# A nanobody against heart fatty acid-binding protein

A tryptophan on one strand of heart fatty acid-binding protein offers a broad aromatic face to a binder. It belongs to a site built from strands, helices and loops, where greasy and charged side chains mix. Everything said here about structure and binding comes from computation, not measurement.

Target sequence: MADAFAGTWKLVDSKNFDDYMKSIGVGFATRQVASMTKPTTIIEINGDTIILKTQSTFKNTEISFKLGVELDKTTADDRKVKSTVTLDGGKLVHVQKWDGQETKLVRELVDGKLILTLTHNNVVCTRTYEKEA

Starting nanobody: QVQLVESGGALVQPGGSLRLSCAASGFTELVISSRWYRQAPGKEREWVAGIRDGGGSTKYEDSVKGRFTISRDDARNTVYLQMNSLKPEDTAVYYCAKLILPDDLPPQLVWGQGTQVTVSS

Predicted starting complex, target first:
């Protein structure tokens, strides 16, 4: 059930995030700042709608999804950004496509921790969150 | 809070040139690429050109290749589209967009408001 993901989660561990950002195309200077940031992720569930919020000292971002519904609908032209979120085997799977490229964000609950796996090409990044109070 | 503001759209004769600007303000997100799109009346919005943040490589839609050039000025946080040899079929609202990478979220597009380019005699 997606409801198990709901809550406020703090980043406690990160592996290969710089390589992931580099693979995606983020410039060196901004990667250095982002690598030192420990965001909080807030997950809210309302039926089939998921709201993901990320908060850090310098920036806050919020996005909203319906499971199985393409977010940011685009034309058939693969030069646009397309996104889907599904629940697959108890994992929250987010696939984002742009310019013929793909990144995959998989969230799963392991022993009360939220494990986020970020994949782009052959680069795999693992970020671990713990539930706040 | 993040804003993209396009400028430079105008009425111009066929064969003419224009330079569009896209100024970004309030941006703290990681940028993957900056892009130009256009939307002609009654048509879907289509991609025109892009420039990657890392490495600065550029890519163009076939119909504008050799005529349009995307560039950026990091000091001014501005992206440009130089449009040469303009044709009536280039008439459209031109939109600036940035593909950003939020913290632990998928890449997202952020859009400007658009600027009108009209090519007619």
């Amino acid at each position: 059930m997606a409801d198990a993901f709901a809550g406020t989660w703090k980043l406690v561990d990160s592996k290969n995030f710089d390589d992931y950002m580099k693979s995606i195309g983020v410039g060196f200077a901004t990667r250095q700042v982002a690598s030192m940031t420990k965001p909080t992720t807030i997950i809210e569930i309302n039926g089939d709608t998921i709201i993901l919020k990320t908060q850090s000292t310098f920036k806050n971002t919020e996005i909203s999804f319906k499971l199985g519904v393409e977010l940011d609908k685009t034309t058939a032209d693969d030069r646009k950004v397309k996104s889907t979120v599904t629940l697959d085997g108890g994992k929250l799977v987010h696939v984002q496509k742009w310019d013929g490229q793909e990144t995959k964000l998989v969230r799963e609950l392991v022993d009360g921790k939220l494990i986020l796996t970020l994949t782009h090409n052959n680069v795999v990044c693992t970020r671990t969150y713990e539930k706040e109070a | 809070q993040v804003q993209l503001v396009e400028s430079g759209g105008a009425l111009v004769q066929p064969g003419g040139s224009l330079r569009l600007s896209c100024a970004a303000s309030g941006f703290t997100e990681l940028v993957i690429s900056s892009r130009w799109y256009r939307q002609a009346p009654g048509k879907e919005r289509e991609w025109v050109a892009g420039i990657r943040d890392g490495g600065g490589s550029t890519k163009y839609e076939d119909s504008v290749k050799g005529r349009f050039t995307i560039s950026r000025d990091d000091a001014r946080n501005t992206v440009y589209l130089q449009m040469n040899s303009l044709k009536p079929e280039d008439t459209a609202v031109y939109y600036c967009a940035k593909l950003i990478l939020p913290d632990d979220l998928p890449p997202q597009l952020v859009w400007g408001q658009g600027t009108q380019v009209t090519v007619s005699s």

Numbering is sequential along each chain and follows no antibody scheme. Each trial is compared with the baseline, the best design so far.

## CDR3 and the target's strands

Trial 1 swaps L to W at position 99 and D to V at position 104, and predicted binding afterward is much weaker. In the baseline's CDR3, L99 rests on that tryptophan, target W98, while D104 forms a salt bridge with target R127 and a hydrogen bond with target Y129. The variant has no reliable pose. Added bulk at 99 or the missing carboxylate at 104 could be responsible.

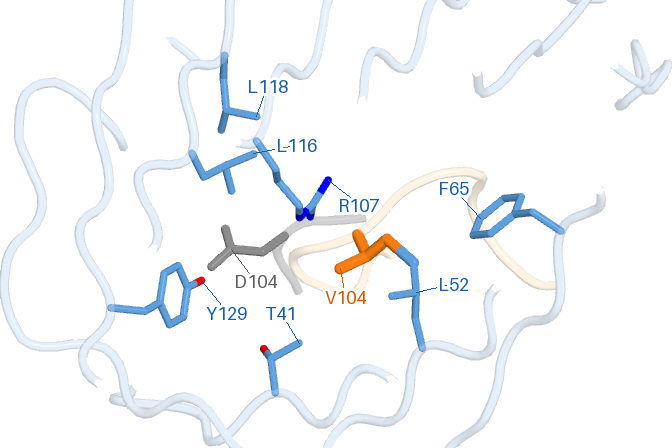
D to V at position 104, with the old side chain gray, the new one orange, and target residues, including R107, L116 and Y129, blue. In every panel, a dashed line is a polar contact in that particular model; the text goes by what most predictions agree on, which may be fewer bonds.

In trial 2, as a result of L to P at position 99 alone, much predicted affinity is lost. The binder cannot be placed with confidence. Proline probably gives up leucine's reach toward target W98, and may also distort the base of CDR3.

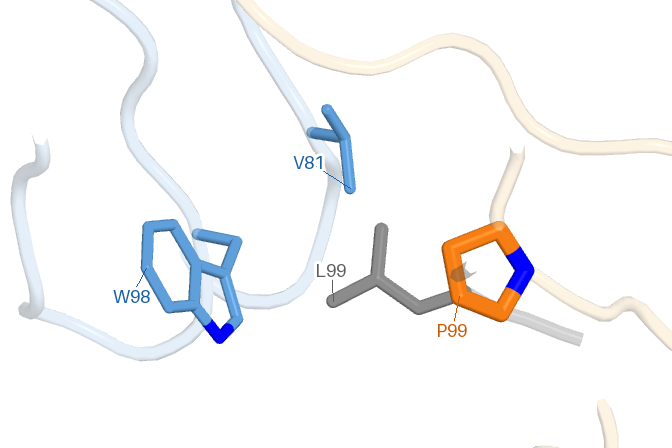
L to P at position 99, laid onto the earlier pose beside target V81 and W98.

## CDR1 and the target's helices

If we introduce L to S at position 30 and Q to L at position 108 in trial 3, we see far looser predicted binding. Binder L30 in CDR1 normally nestles among target V26, T30 and A34, while Q108 in CDR3 meets target I63. No dependable pose remains. Small, polar serine seems ill suited to that largely nonpolar patch, but neither swap is tested alone.

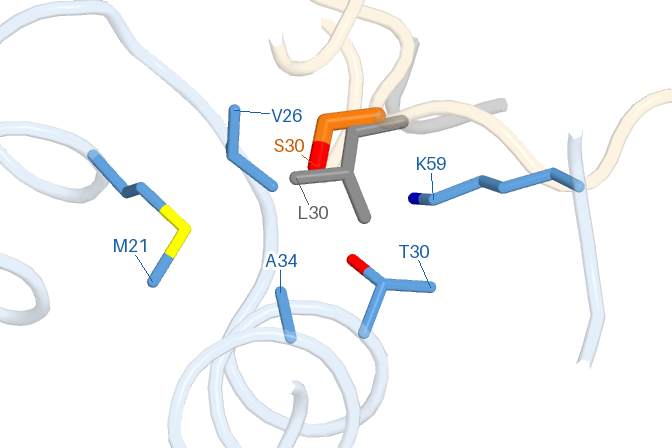
L to S at position 30, laid onto the earlier pose near target V26, T30 and A34.

For trial 4, the modeled complex suggests that T to M at position 28 tightens binding. Threonine in this CDR1 position only grazes target F58 and K59. The longer methionine reaches target T30 and V33, and binder F27 gains contact with target F58. This extra nonpolar packing likely explains the gain, and M28 joins the baseline.

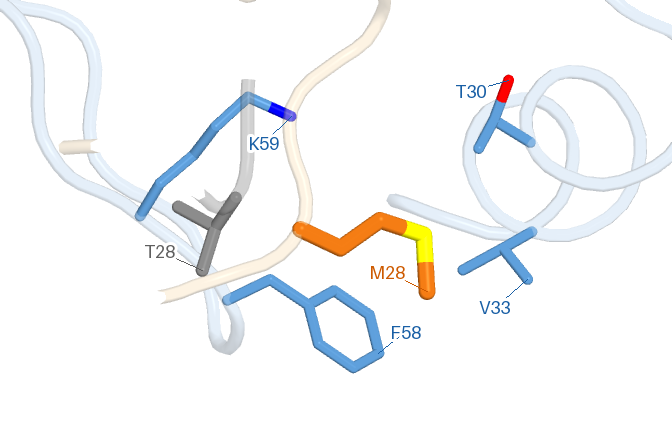
T to M at position 28, with target T30, V33, F58 and K59.

## Side chains along CDR3 and CDR1

Trial 5, L to T at position 99 with L to Q at position 105, renders the binder far less potent in the prediction. Both leucines make nonpolar contacts: binder L99 with target W98, and binder L105 with target L52, T54, T61 and I63. The new pose is uncertain. Burying a polar group at either spot could be costly.

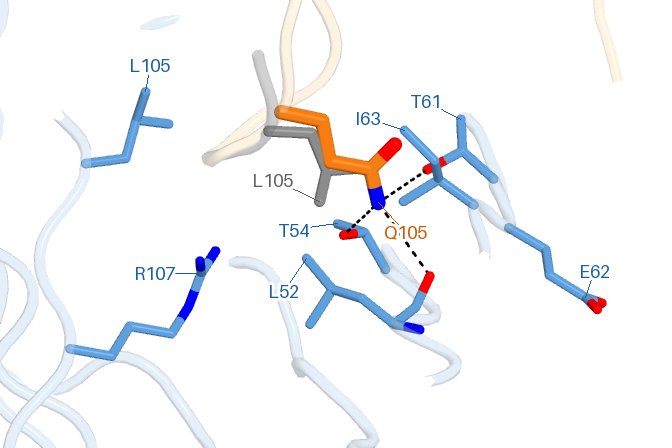
L to Q at binder position 105, with target L52, T54, T61 and I63.

In trial 6, the modeled interface after R to L at position 35 is plausibly less stable. This CDR1 arginine forms a salt bridge with target D99, whereas leucine meets target V33 in a different binding pose. Because the whole binder moves, the loss cannot be pinned on the salt bridge.

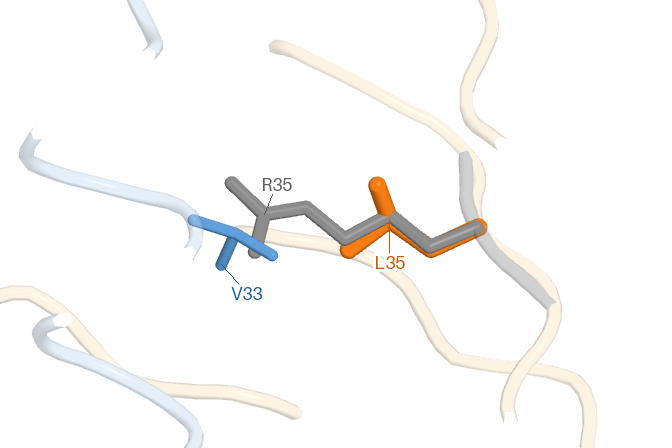
R to L at position 35 near target V33, with the old binder laid onto the new pose.

Trial 7 swaps M to G at position 28 and I to W at position 32, after which predicted binding is much weaker. Glycine removes the side chain lying against target T30 and V33, and tryptophan may be too large where binder I32 meets target I24. Without a trustworthy pose or separate swaps, both explanations stay open.

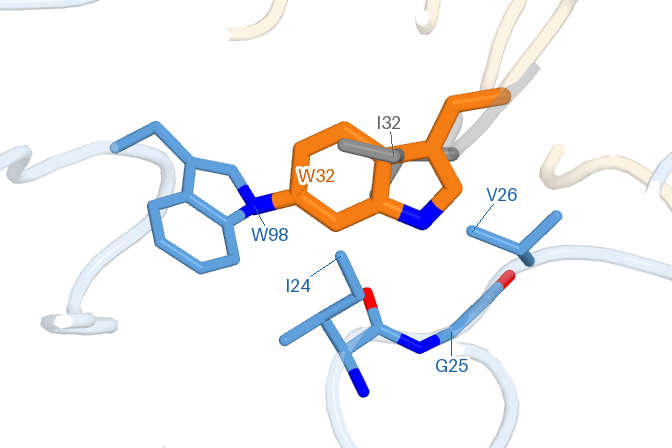
I to W at position 32, with target I24, G25, V26 and W98.

As a result of L to N at position 30 and R to K at position 52 in trial 8, predicted affinity falls steeply. No convincing complex emerges. Binder R52 in CDR2 only brushes target S23, I24 and G25, so losing leucine's contacts with target V26, T30 and A34 seems the likelier cause. That fits trial 3, though position 30 again changes alongside another.

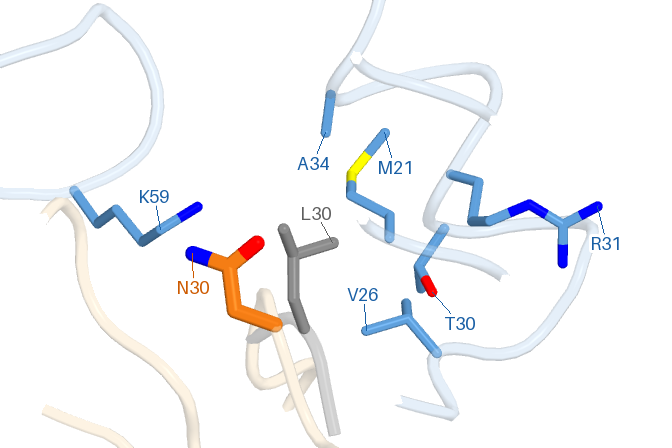
L to N at position 30, laid onto the earlier pose near target V26, T30 and A34.

## The returning arm of CDR3

If we introduce V to I at position 31 and P to Q at position 107 in trial 9, we see looser predicted binding. Either residue at 31 merely skims target G25, V26 and G27. Binder Q107 keeps proline's contacts with target Q96 and W98 and adds a hydrogen bond to Q96, but loses target T103. Proline's compact, rigid ring may be worth more than the extra bond, although the swaps are not separated.

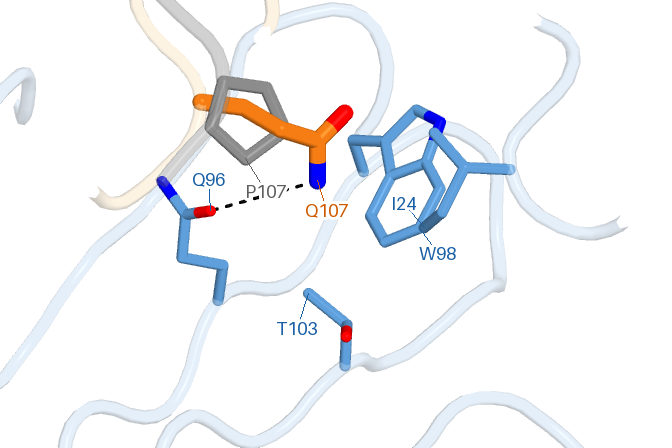
P to Q at position 107, with target Q96, W98 and T103.

For trial 10, the model suggests that E to L at position 29 with L to Y at position 109 tightens binding. Position 29 in CDR1 stays at the fringe of target T30. Binder L109 touches target T74, whereas Y109 lies against target D78 and V81 and hydrogen-bonds to target D99. A ring tipped with a hydroxyl plausibly suits these acidic loops, but credit belongs to the pair, and both swaps enter the baseline.

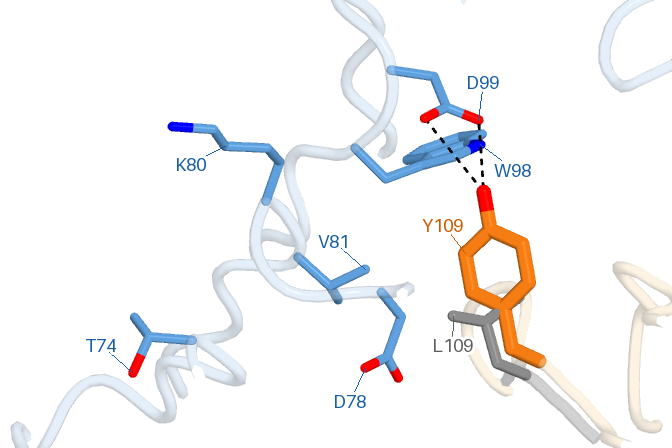
L to Y at position 109, with target T74, D78, V81 and D99.

In trial 11, P to W at position 107 is predicted to render the binder much less potent. Proline sits against target W98 while its backbone hydrogen-bonds to target Q96. Tryptophan yields no reliable pose. Together with trial 9, this suggests a need for proline's small size or its hold on the loop's shape.

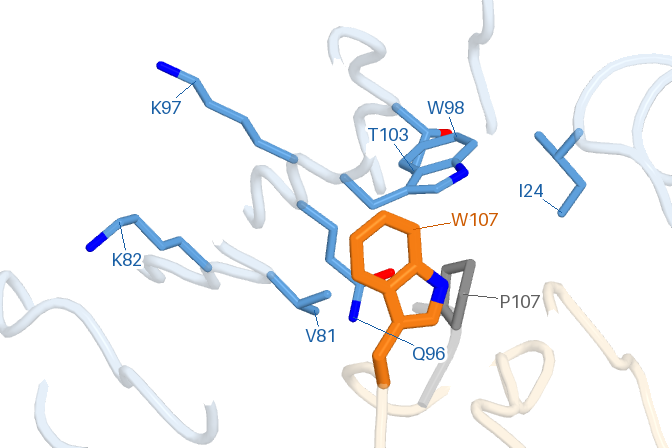
P to W at position 107, with target I24, Q96 and W98.

The computed interface after trial 12, L to I at binder position 105, is plausibly less stable. Isoleucine keeps target L52 and I63 but loses T54 and T61, and binder D103 loses its backbone hydrogen bond to target T54. The two side chains are similarly greasy, so where they branch appears to matter.

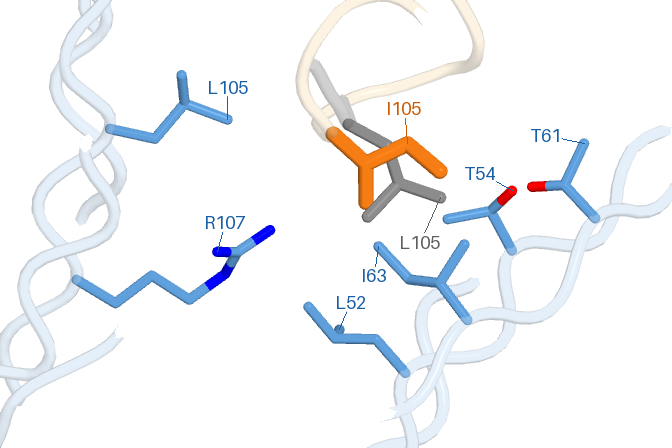
L to I at binder position 105, with target L52, T54, T61 and I63.

## The target's loops

In trial 13, predicted binding after R to Y at position 35 is about the same, and the baseline keeps R35. Tyrosine gives up the salt bridge with target D99 and scarcely reaches target R79. The bridge therefore looks dispensable, though new contacts, such as binder V2 on target K59, may compensate. The contacts do not explain why leucine changes the pose in trial 6.

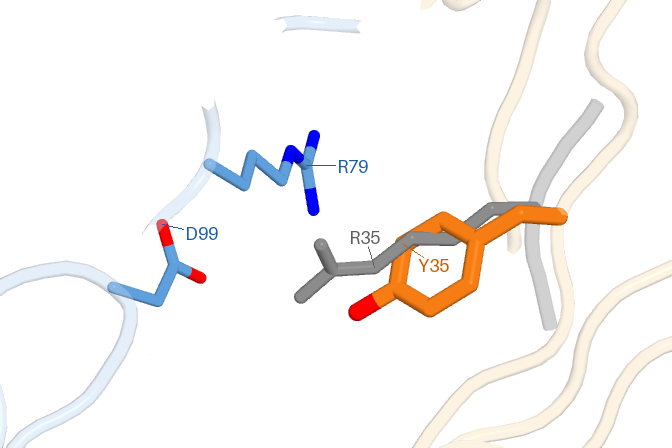
R to Y at position 35, with target R79 and D99.

As a result of D to I at position 103 in trial 14, predicted affinity is gained. Isoleucine in this CDR3 position keeps the contact with target P39 and the backbone hydrogen bond to target T54, trading a hydrogen bond with target S56 for packing against target F58. Binder V2, M28 and L29 also engage target K59. Fuller coverage of this loop probably helps, and I103 is carried forward.

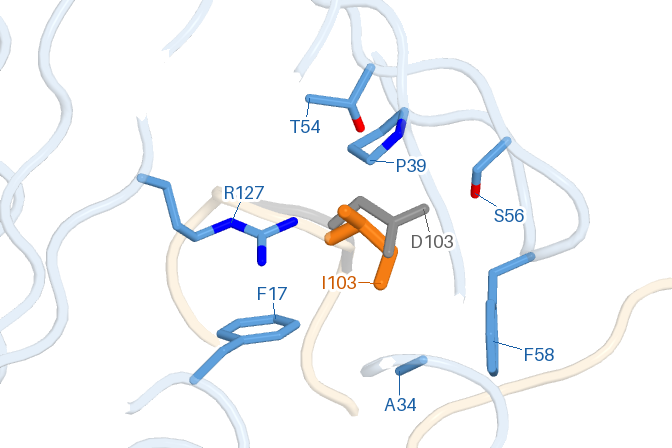
D to I at position 103, with target P39, T54, S56 and F58.

If we introduce I to E at position 103 in trial 15, we see roughly steady predicted binding, so I103 stays. Glutamate still touches target P39 and F58, and hydrogen-bonds to target S56 while losing the backbone bond to T54. Since an acid does about as well, reaching F58 seems a better explanation for trial 14 than removing charge.

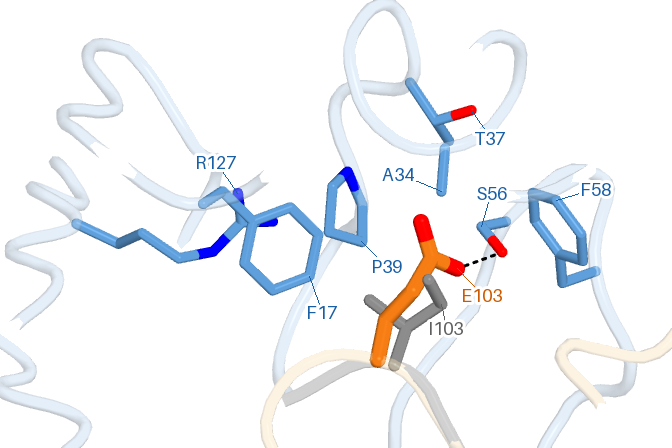
I to E at position 103, with target P39, S56 and F58.

For trial 16, the modeled complex suggests that Y to R at position 109 leaves binding essentially unchanged, and Y109 stays. Tyrosine now rests on target T75 and V81 and hydrogen-bonds to target D78 and D99. Arginine instead forms salt bridges with target D77 and D99, apparently a comparable match for this acidic patch.

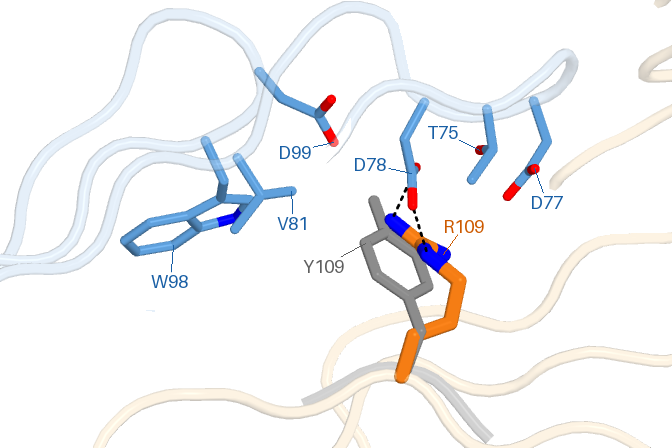
Y to R at position 109, with target D77, D78, V81 and D99.

## The whole interface

The best design carries M28, L29, I103 and Y109. It is predicted to bind far better than the start, with a confidently modeled interface.

Final sequence: QVQLVESGGALVQPGGSLRLSCAASGFMLLVISSRWYRQAPGKEREWVAGIRDGGGSTKYEDSVKGRFTISRDDARNTVYLQMNSLKPEDTAVYYCAKLILPIDLPPQYVWGQGTQVTVSS

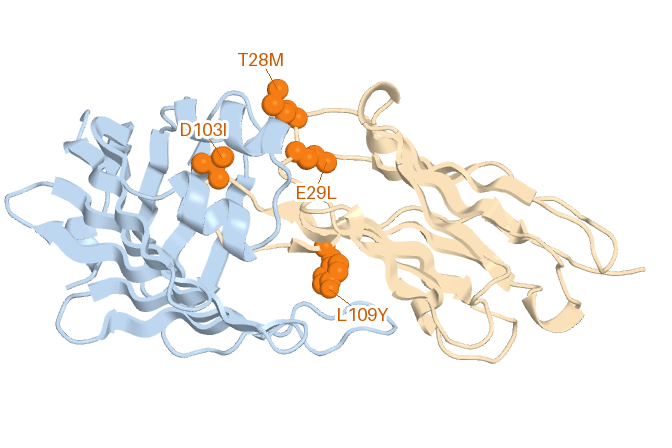
The final complex, with the target pale blue, the binder pale orange, and side chains that differ from the start as orange spheres.

The predictions favor a CDR3 closely fitted to the target's strands: leucine at 99 and proline at 107 against target W98, and leucine at 105 spanning target L52, T54, T61 and I63. Binder D104 pairs with target R127 and Y129 and looks worth keeping, though it is never changed alone. Position 103 does well with a side chain that reaches target F58, and 109 with tyrosine or arginine facing the acidic loops.

In CDR1, they favor methionine at 28, arginine or tyrosine at 35 and, on the evidence of paired swaps only, leucine at 30 and isoleucine at 32. They disfavor proline at 99, isoleucine at 105, tryptophan at 107 and leucine at 35. More tentatively, they argue against polar replacements for the leucines that lie on the target's greasy patches.